Side-chain changes in a minibinder against Lepil_2774

The target is the nucleoid-associated protein Lepil_2774 from Leptonema illini.

Target sequence: MSDMMKNLGNLKQQMGQLKETVEKITAEADAGGGMVKAVANGEGRLISLKLDPKLMNEKDREMAEDLIVTAINKAADKARKQAEKEMKSLMGIPGMDKLFR

Starting minibinder: HPSSPADSPEAQKLFKKAIKVVKKIAKKAGGYLKFAAAKVIGPLDKARAGGPEDLALAEEALKLMLEEATDPEIKKLIKEALKLVRKLKKLAS

All structures and outcomes here are computed predictions, unconfirmed by experiment.

The first design combines Lys27Arg, Phe35Gly and Leu64Val, and ranks far worse than the start. It yields no reliable bound structure, so only the old contacts offer clues. Phe35, on the binder's second helix, sits among the target's Leu18, Val22, Met87, Met91 and Phe100. Glycine would leave that oily pocket empty, a likely cause, though the other changes may contribute.

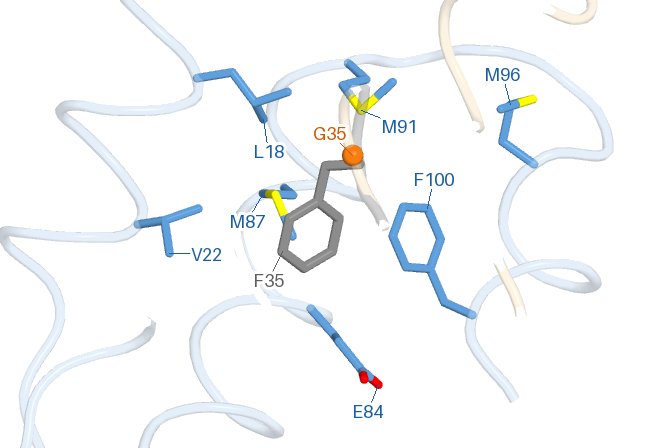
Phe35Gly near target Leu18, Met87 and Phe100, with the old side chain in gray, the new in orange and target residues in blue. In every panel, a dashed line is a polar contact in that particular model; the text goes by what most predictions agree on, which may be fewer bonds.

With Phe35Leu and Glu68Ile, predicted binding is much weaker than at the start, and the placement is again uncertain. Leucine is hydrophobic but lacks the ring's broad face, while isoleucine cannot replace the salt bridge from Glu68, on the third helix, to target Lys19.

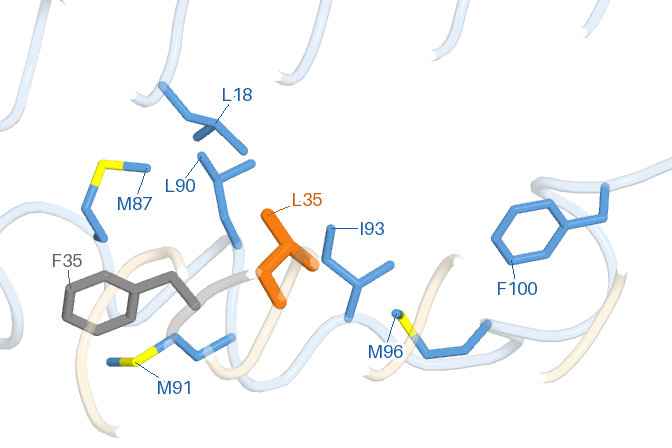
Phe35Leu near target Leu18, Met87, Met91 and Phe100.

Gly31Ala with Glu53Arg also ranks far worse. In the binder's loop, the added methyl group meets target Val22 and Ala83, while Arg53 finds no lasting partner. Phe35 reaches target Lys88 but loses Val22, and the first helix gives up contacts with target Leu99 and Phe100. Even a methyl group may be enough to shift the binder here.

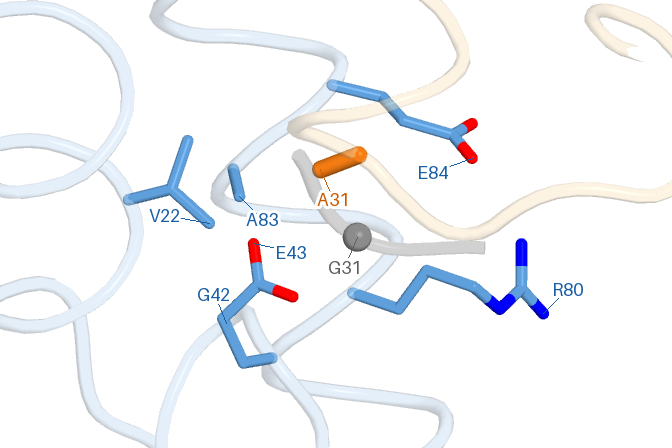
Gly31Ala near target Val22, Glu43 and Ala83.

Ala26Ile, Lys34Asn and Ala36Phe make predicted binding much weaker, with no dependable complex. Ala26 lay against target Leu99 and Phe100, Lys34 against Phe100, and Ala36 against Met15. Alanines that already touch the target may have little room to grow.

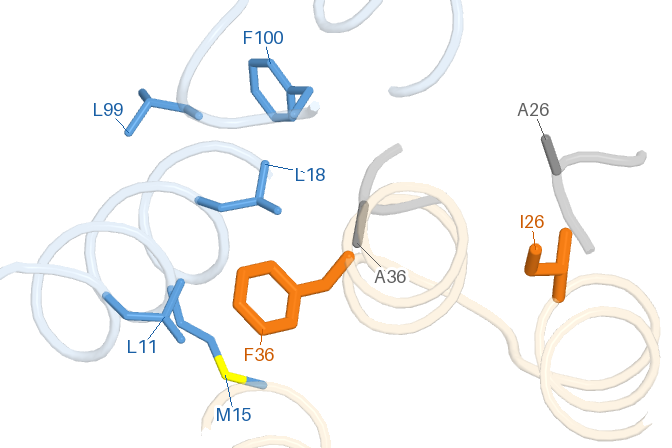
Ala36Phe and Ala26Ile near target Met15, Leu99 and Phe100.

A design with Glu53Gly, Leu57Met and Glu68Gln ranks far below the start. Leu57 touched Asn7 and Leu8 on the target's N-terminal helix, whereas methionine meets Leu11 instead. Neutral Gln68 stays beside target Lys19 without the salt bridge. Gly53 makes no stable contact and binder Ala56 loses target Met4, suggesting a looser hold along the third helix.

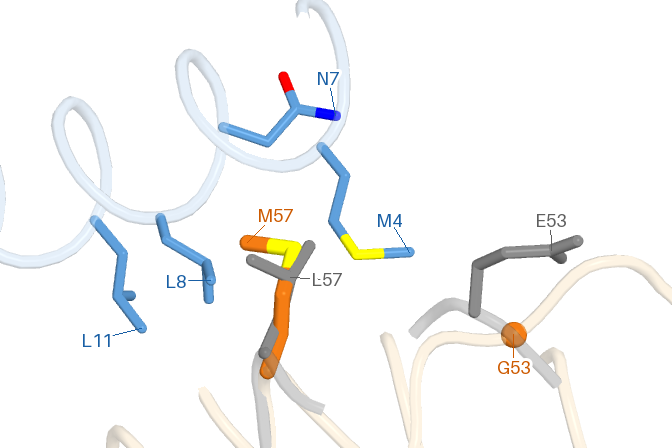
Leu57Met and Glu53Gly near target Met4, Asn7, Leu8 and Leu11.

Predicted binding is far weaker with Gly31Arg, Lys34Arg and Leu64Glu, and the binder cannot be placed with confidence. Arginine may crowd the spot where Gly31 skims target Val22, Gly42 and Glu43. Glutamate puts a charge where Leu64 covered target Met15.

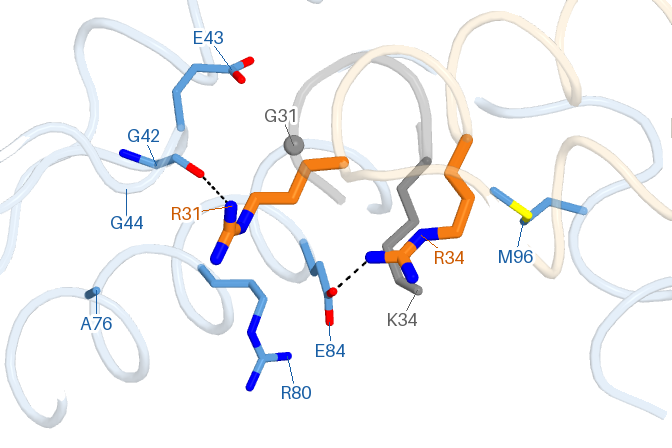
Gly31Arg and Lys34Arg near target Glu43, Arg80 and Glu84.

Lys23Glu, Ala38Ile and Gly51Lys together rank better than the start and become the working design. On the first helix, Glu23 keeps the contact with target Leu99 and adds a salt bridge to Lys98. Ala38 reached only target Phe100, but isoleucine also meets Met91, Met96 and Leu99, apparently filling spare hydrophobic space. Binder Lys34 gains a hydrogen bond to the backbone of target Leu99, although a few neighboring contacts lapse. Lys51 stays clear of the target, so the other two changes are the likelier contributors.

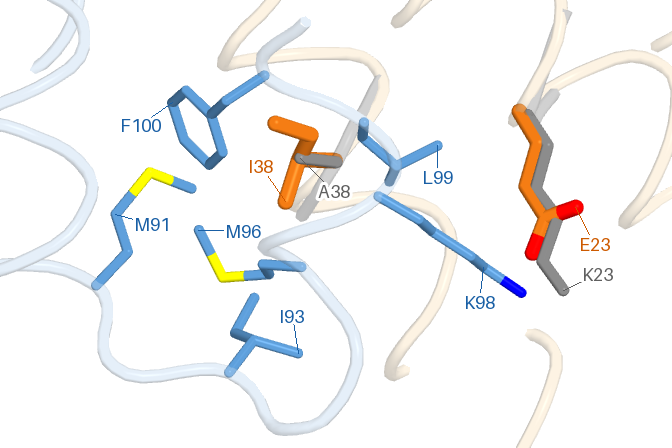
Ala38Ile and Lys23Glu near target Met91, Met96, Lys98, Leu99 and Phe100.

Adding Lys34Leu and Ile41Leu ranks worse than the working design. Leu34 still touches target Glu84 and Phe100, but its side chain cannot hydrogen-bond to the Leu99 backbone. Leu41 picks up target Met96, which seems too little compensation.

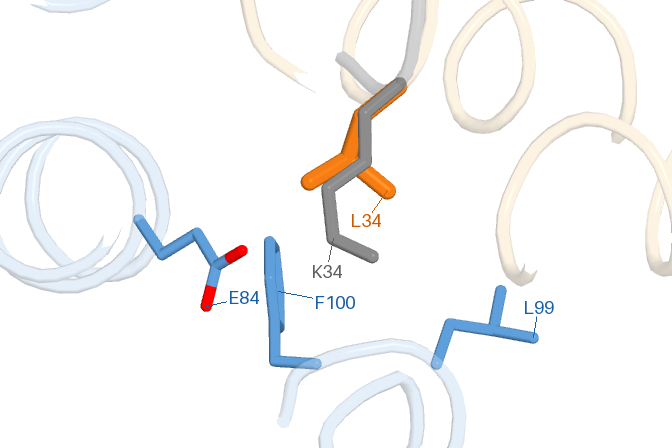
Lys34Leu near target Glu84, Leu99 and Phe100.

With Tyr32Trp, Ala61Ile and Leu64Asp, predicted binding is weaker. Trp32 keeps tyrosine's contacts and adds a hydrogen bond to the backbone of target Met15, and Ile61 still meets Leu11. Asp64 forms a salt bridge with target Lys12 but leaves Met15, as does binder Ala36. Although Lys39 now reaches that methionine, the new polar bonds may not repay the lost hydrophobic cover.

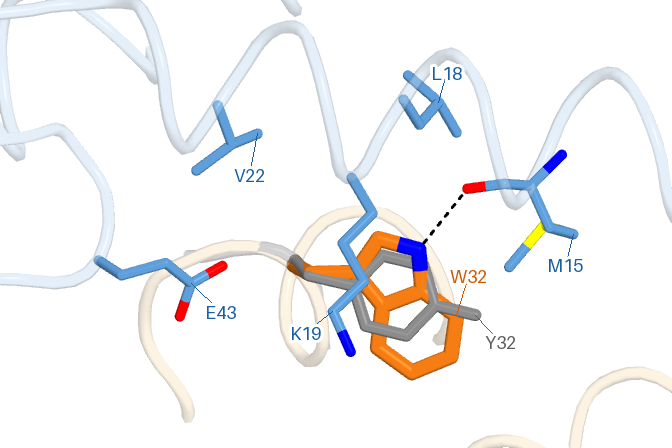
Tyr32Trp near target Met15, Leu18, Lys19 and Glu43.

The combination of Lys34Ile, Lys39Gln and Leu57Ile ranks far worse and gives no trustworthy complex. Isoleucine cannot make Lys34's hydrogen bond, and glutamine may be too short to span target Gln14 and Met91 as Lys39 does. Ile57, branched near the backbone, could fit differently against target Asn7, Leu8 and Leu11.

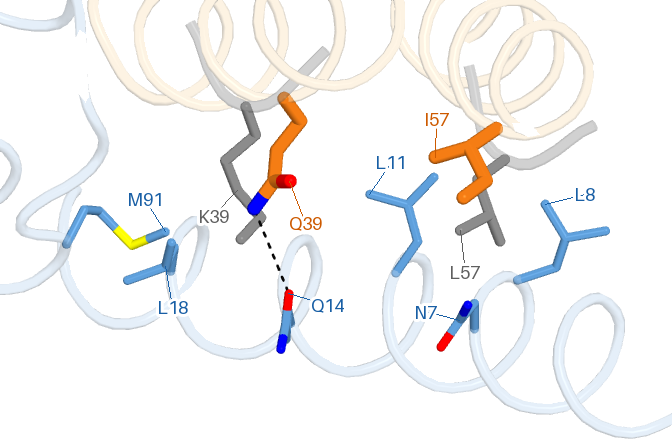
Leu57Ile and Lys39Gln near target Leu8, Leu11, Gln14 and Met91.

Leu64Gln and Glu68Lys give weaker predicted binding. Gln64 keeps target Met15 but loses Lys12, and binder Glu60 loses a salt bridge to that lysine. Lys68 sets a positive charge beside target Lys19, probably turning attraction into repulsion.

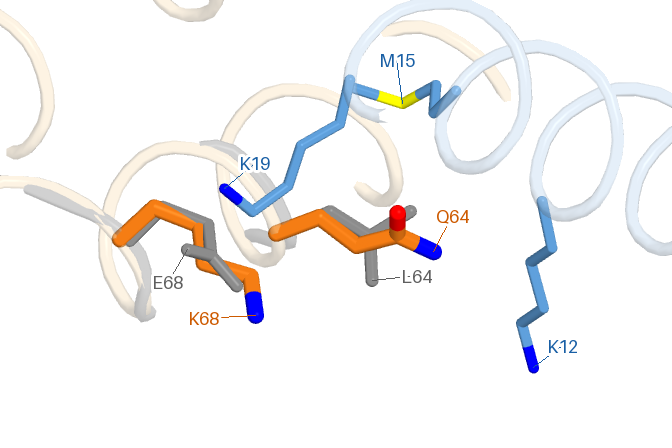
Leu64Gln and Glu68Lys near target Lys12, Met15 and Lys19.

With Gly30Asp and Pro43Lys, predicted binding is stronger, and both changes join the working design. Gly30, in the loop, only grazed target Glu43. Aspartate rests against target Arg80 and forms a salt bridge with Arg101, despite the like charge of Glu84 nearby. Binder Lys43 just brushes target Leu11, though replacing proline may also steady the second helix. Among other shifts, Ile38 gains target Ile93, and Lys39 moves from Met91 to Met15.

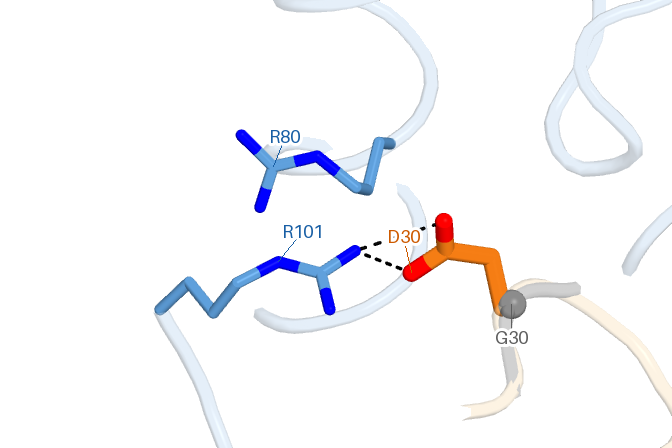
Gly30Asp near target Arg80 and Arg101.

Lys27Leu, Ile38Phe and Glu60Trp rank worse than this updated working design. Leu27 keeps target Leu99 but loses the backbone hydrogen bond to Arg101, and Glu23's salt bridge to target Lys98 disappears. Phe38 misses target Met91, while Trp60 meets the same Leu8, Leu11 and Lys12 as glutamate did. The extra bulk buys no new partners.

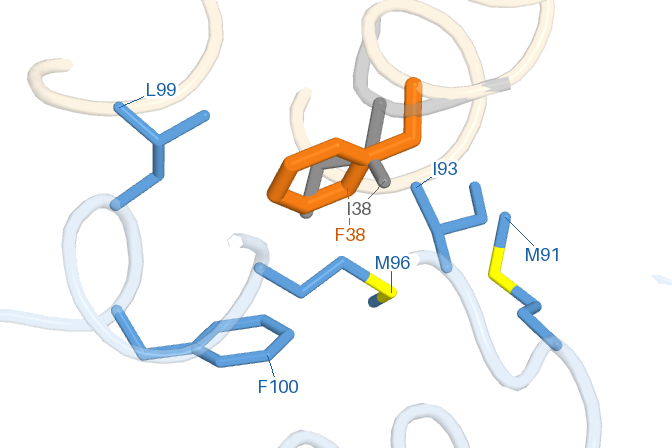
Ile38Phe near target Met91, Ile93, Met96, Leu99 and Phe100.

Predicted binding is weaker with Glu23Arg and Asp30Glu. Arginine cannot pair with the positive target Lys98 and hardly reaches Leu99. Glu30 keeps its charge yet loses the salt bridge to target Arg101, which suggests that side-chain length matters in this loop.

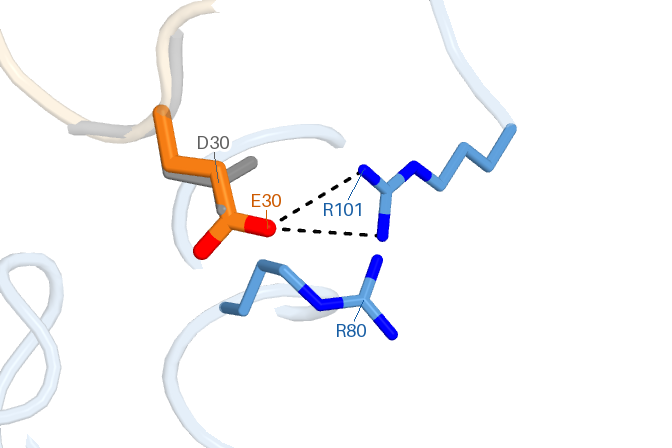
Asp30Glu near target Arg80 and Arg101.

A design carrying Lys27Arg, Tyr32Arg and Phe35Tyr ranks far worse, with no convincing bound arrangement. Arg32 would replace the ring lying over target Met15, Leu18 and Lys19 with a charge like that lysine's. Tyr35 would push a hydroxyl into a largely nonpolar pocket. Either is a plausible cause, and Arg27 cannot be excluded.

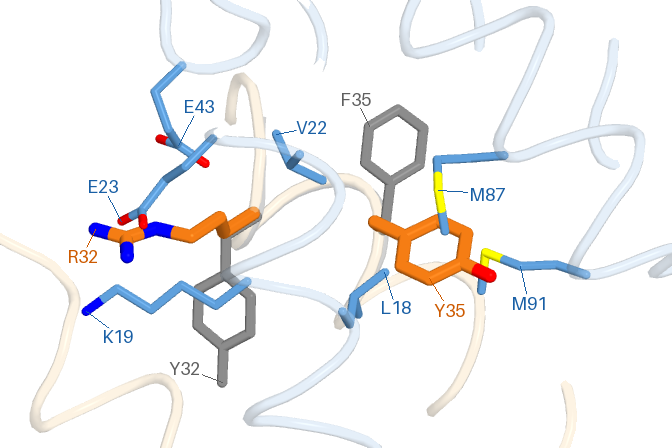
Tyr32Arg and Phe35Tyr, overlaid on the working design's pose, near target Leu18, Lys19, Met87 and Met91.

Asp30Gly, Gly42Lys and Ala61Tyr leave predicted binding much weaker. Gly30 gives up target Arg80 and Arg101, and Lys42 only grazes Met91. Tyr61 adds target Leu11 to alanine's contact with Met15, but binder Lys39 loses both Met15 and its hydrogen bond to Gln14. Hydrophobic contacts gained elsewhere apparently cannot offset these losses.

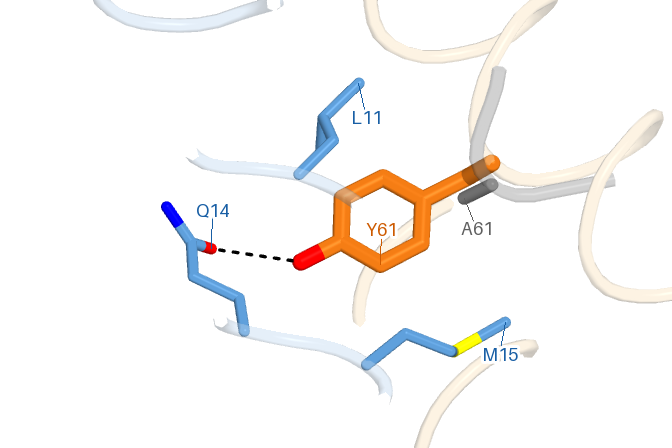
Ala61Tyr near target Leu11, Gln14 and Met15.

The best design overall carries Lys23Glu, Gly30Asp, Ala38Ile, Pro43Lys and Gly51Lys. It ranks far better than the start, and its interface is predicted with confidence.

Final minibinder: HPSSPADSPEAQKLFKKAIKVVEKIAKKADGYLKFAAIKVIGKLDKARAGKPEDLALAEEALKLMLEEATDPEIKKLIKEALKLVRKLKKLAS

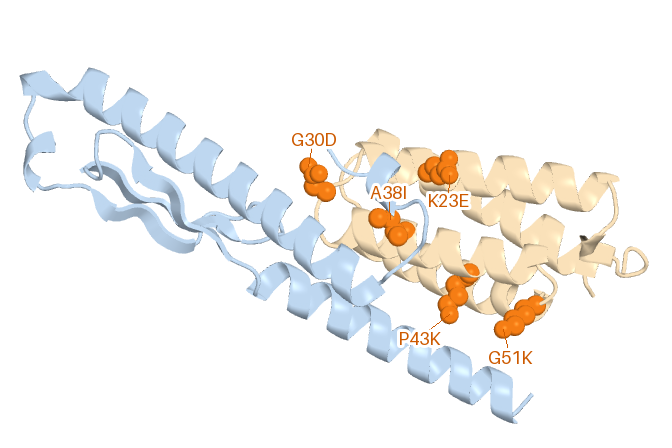
The final complex, with the target in pale blue, the binder in pale orange and side chains that differ from the start as orange spheres.

Because changes always come in groups, the preference at any one position is an inference. The predictions favor a hydrophobic center: phenylalanine at binder position 35 in the pocket around target Leu18 and Met87, isoleucine at 38 against target Met91, Ile93, Met96, Leu99 and Phe100, and tyrosine at 32 with leucines at 57 and 64 along the target's N-terminal helix.

Around that center, they favor acidic side chains facing the target's positive charges: Glu23 for target Lys98, Asp30 for Arg101 and Glu68 for Lys19. Binder lysines at 34 and 39 supply hydrogen bonds to the target's Leu99 backbone and Gln14. The predictions argue against replacing Phe35, enlarging Gly31 or the alanines at 26, 36 and 61, making position 64 polar, or removing or reversing the charges that form those salt bridges.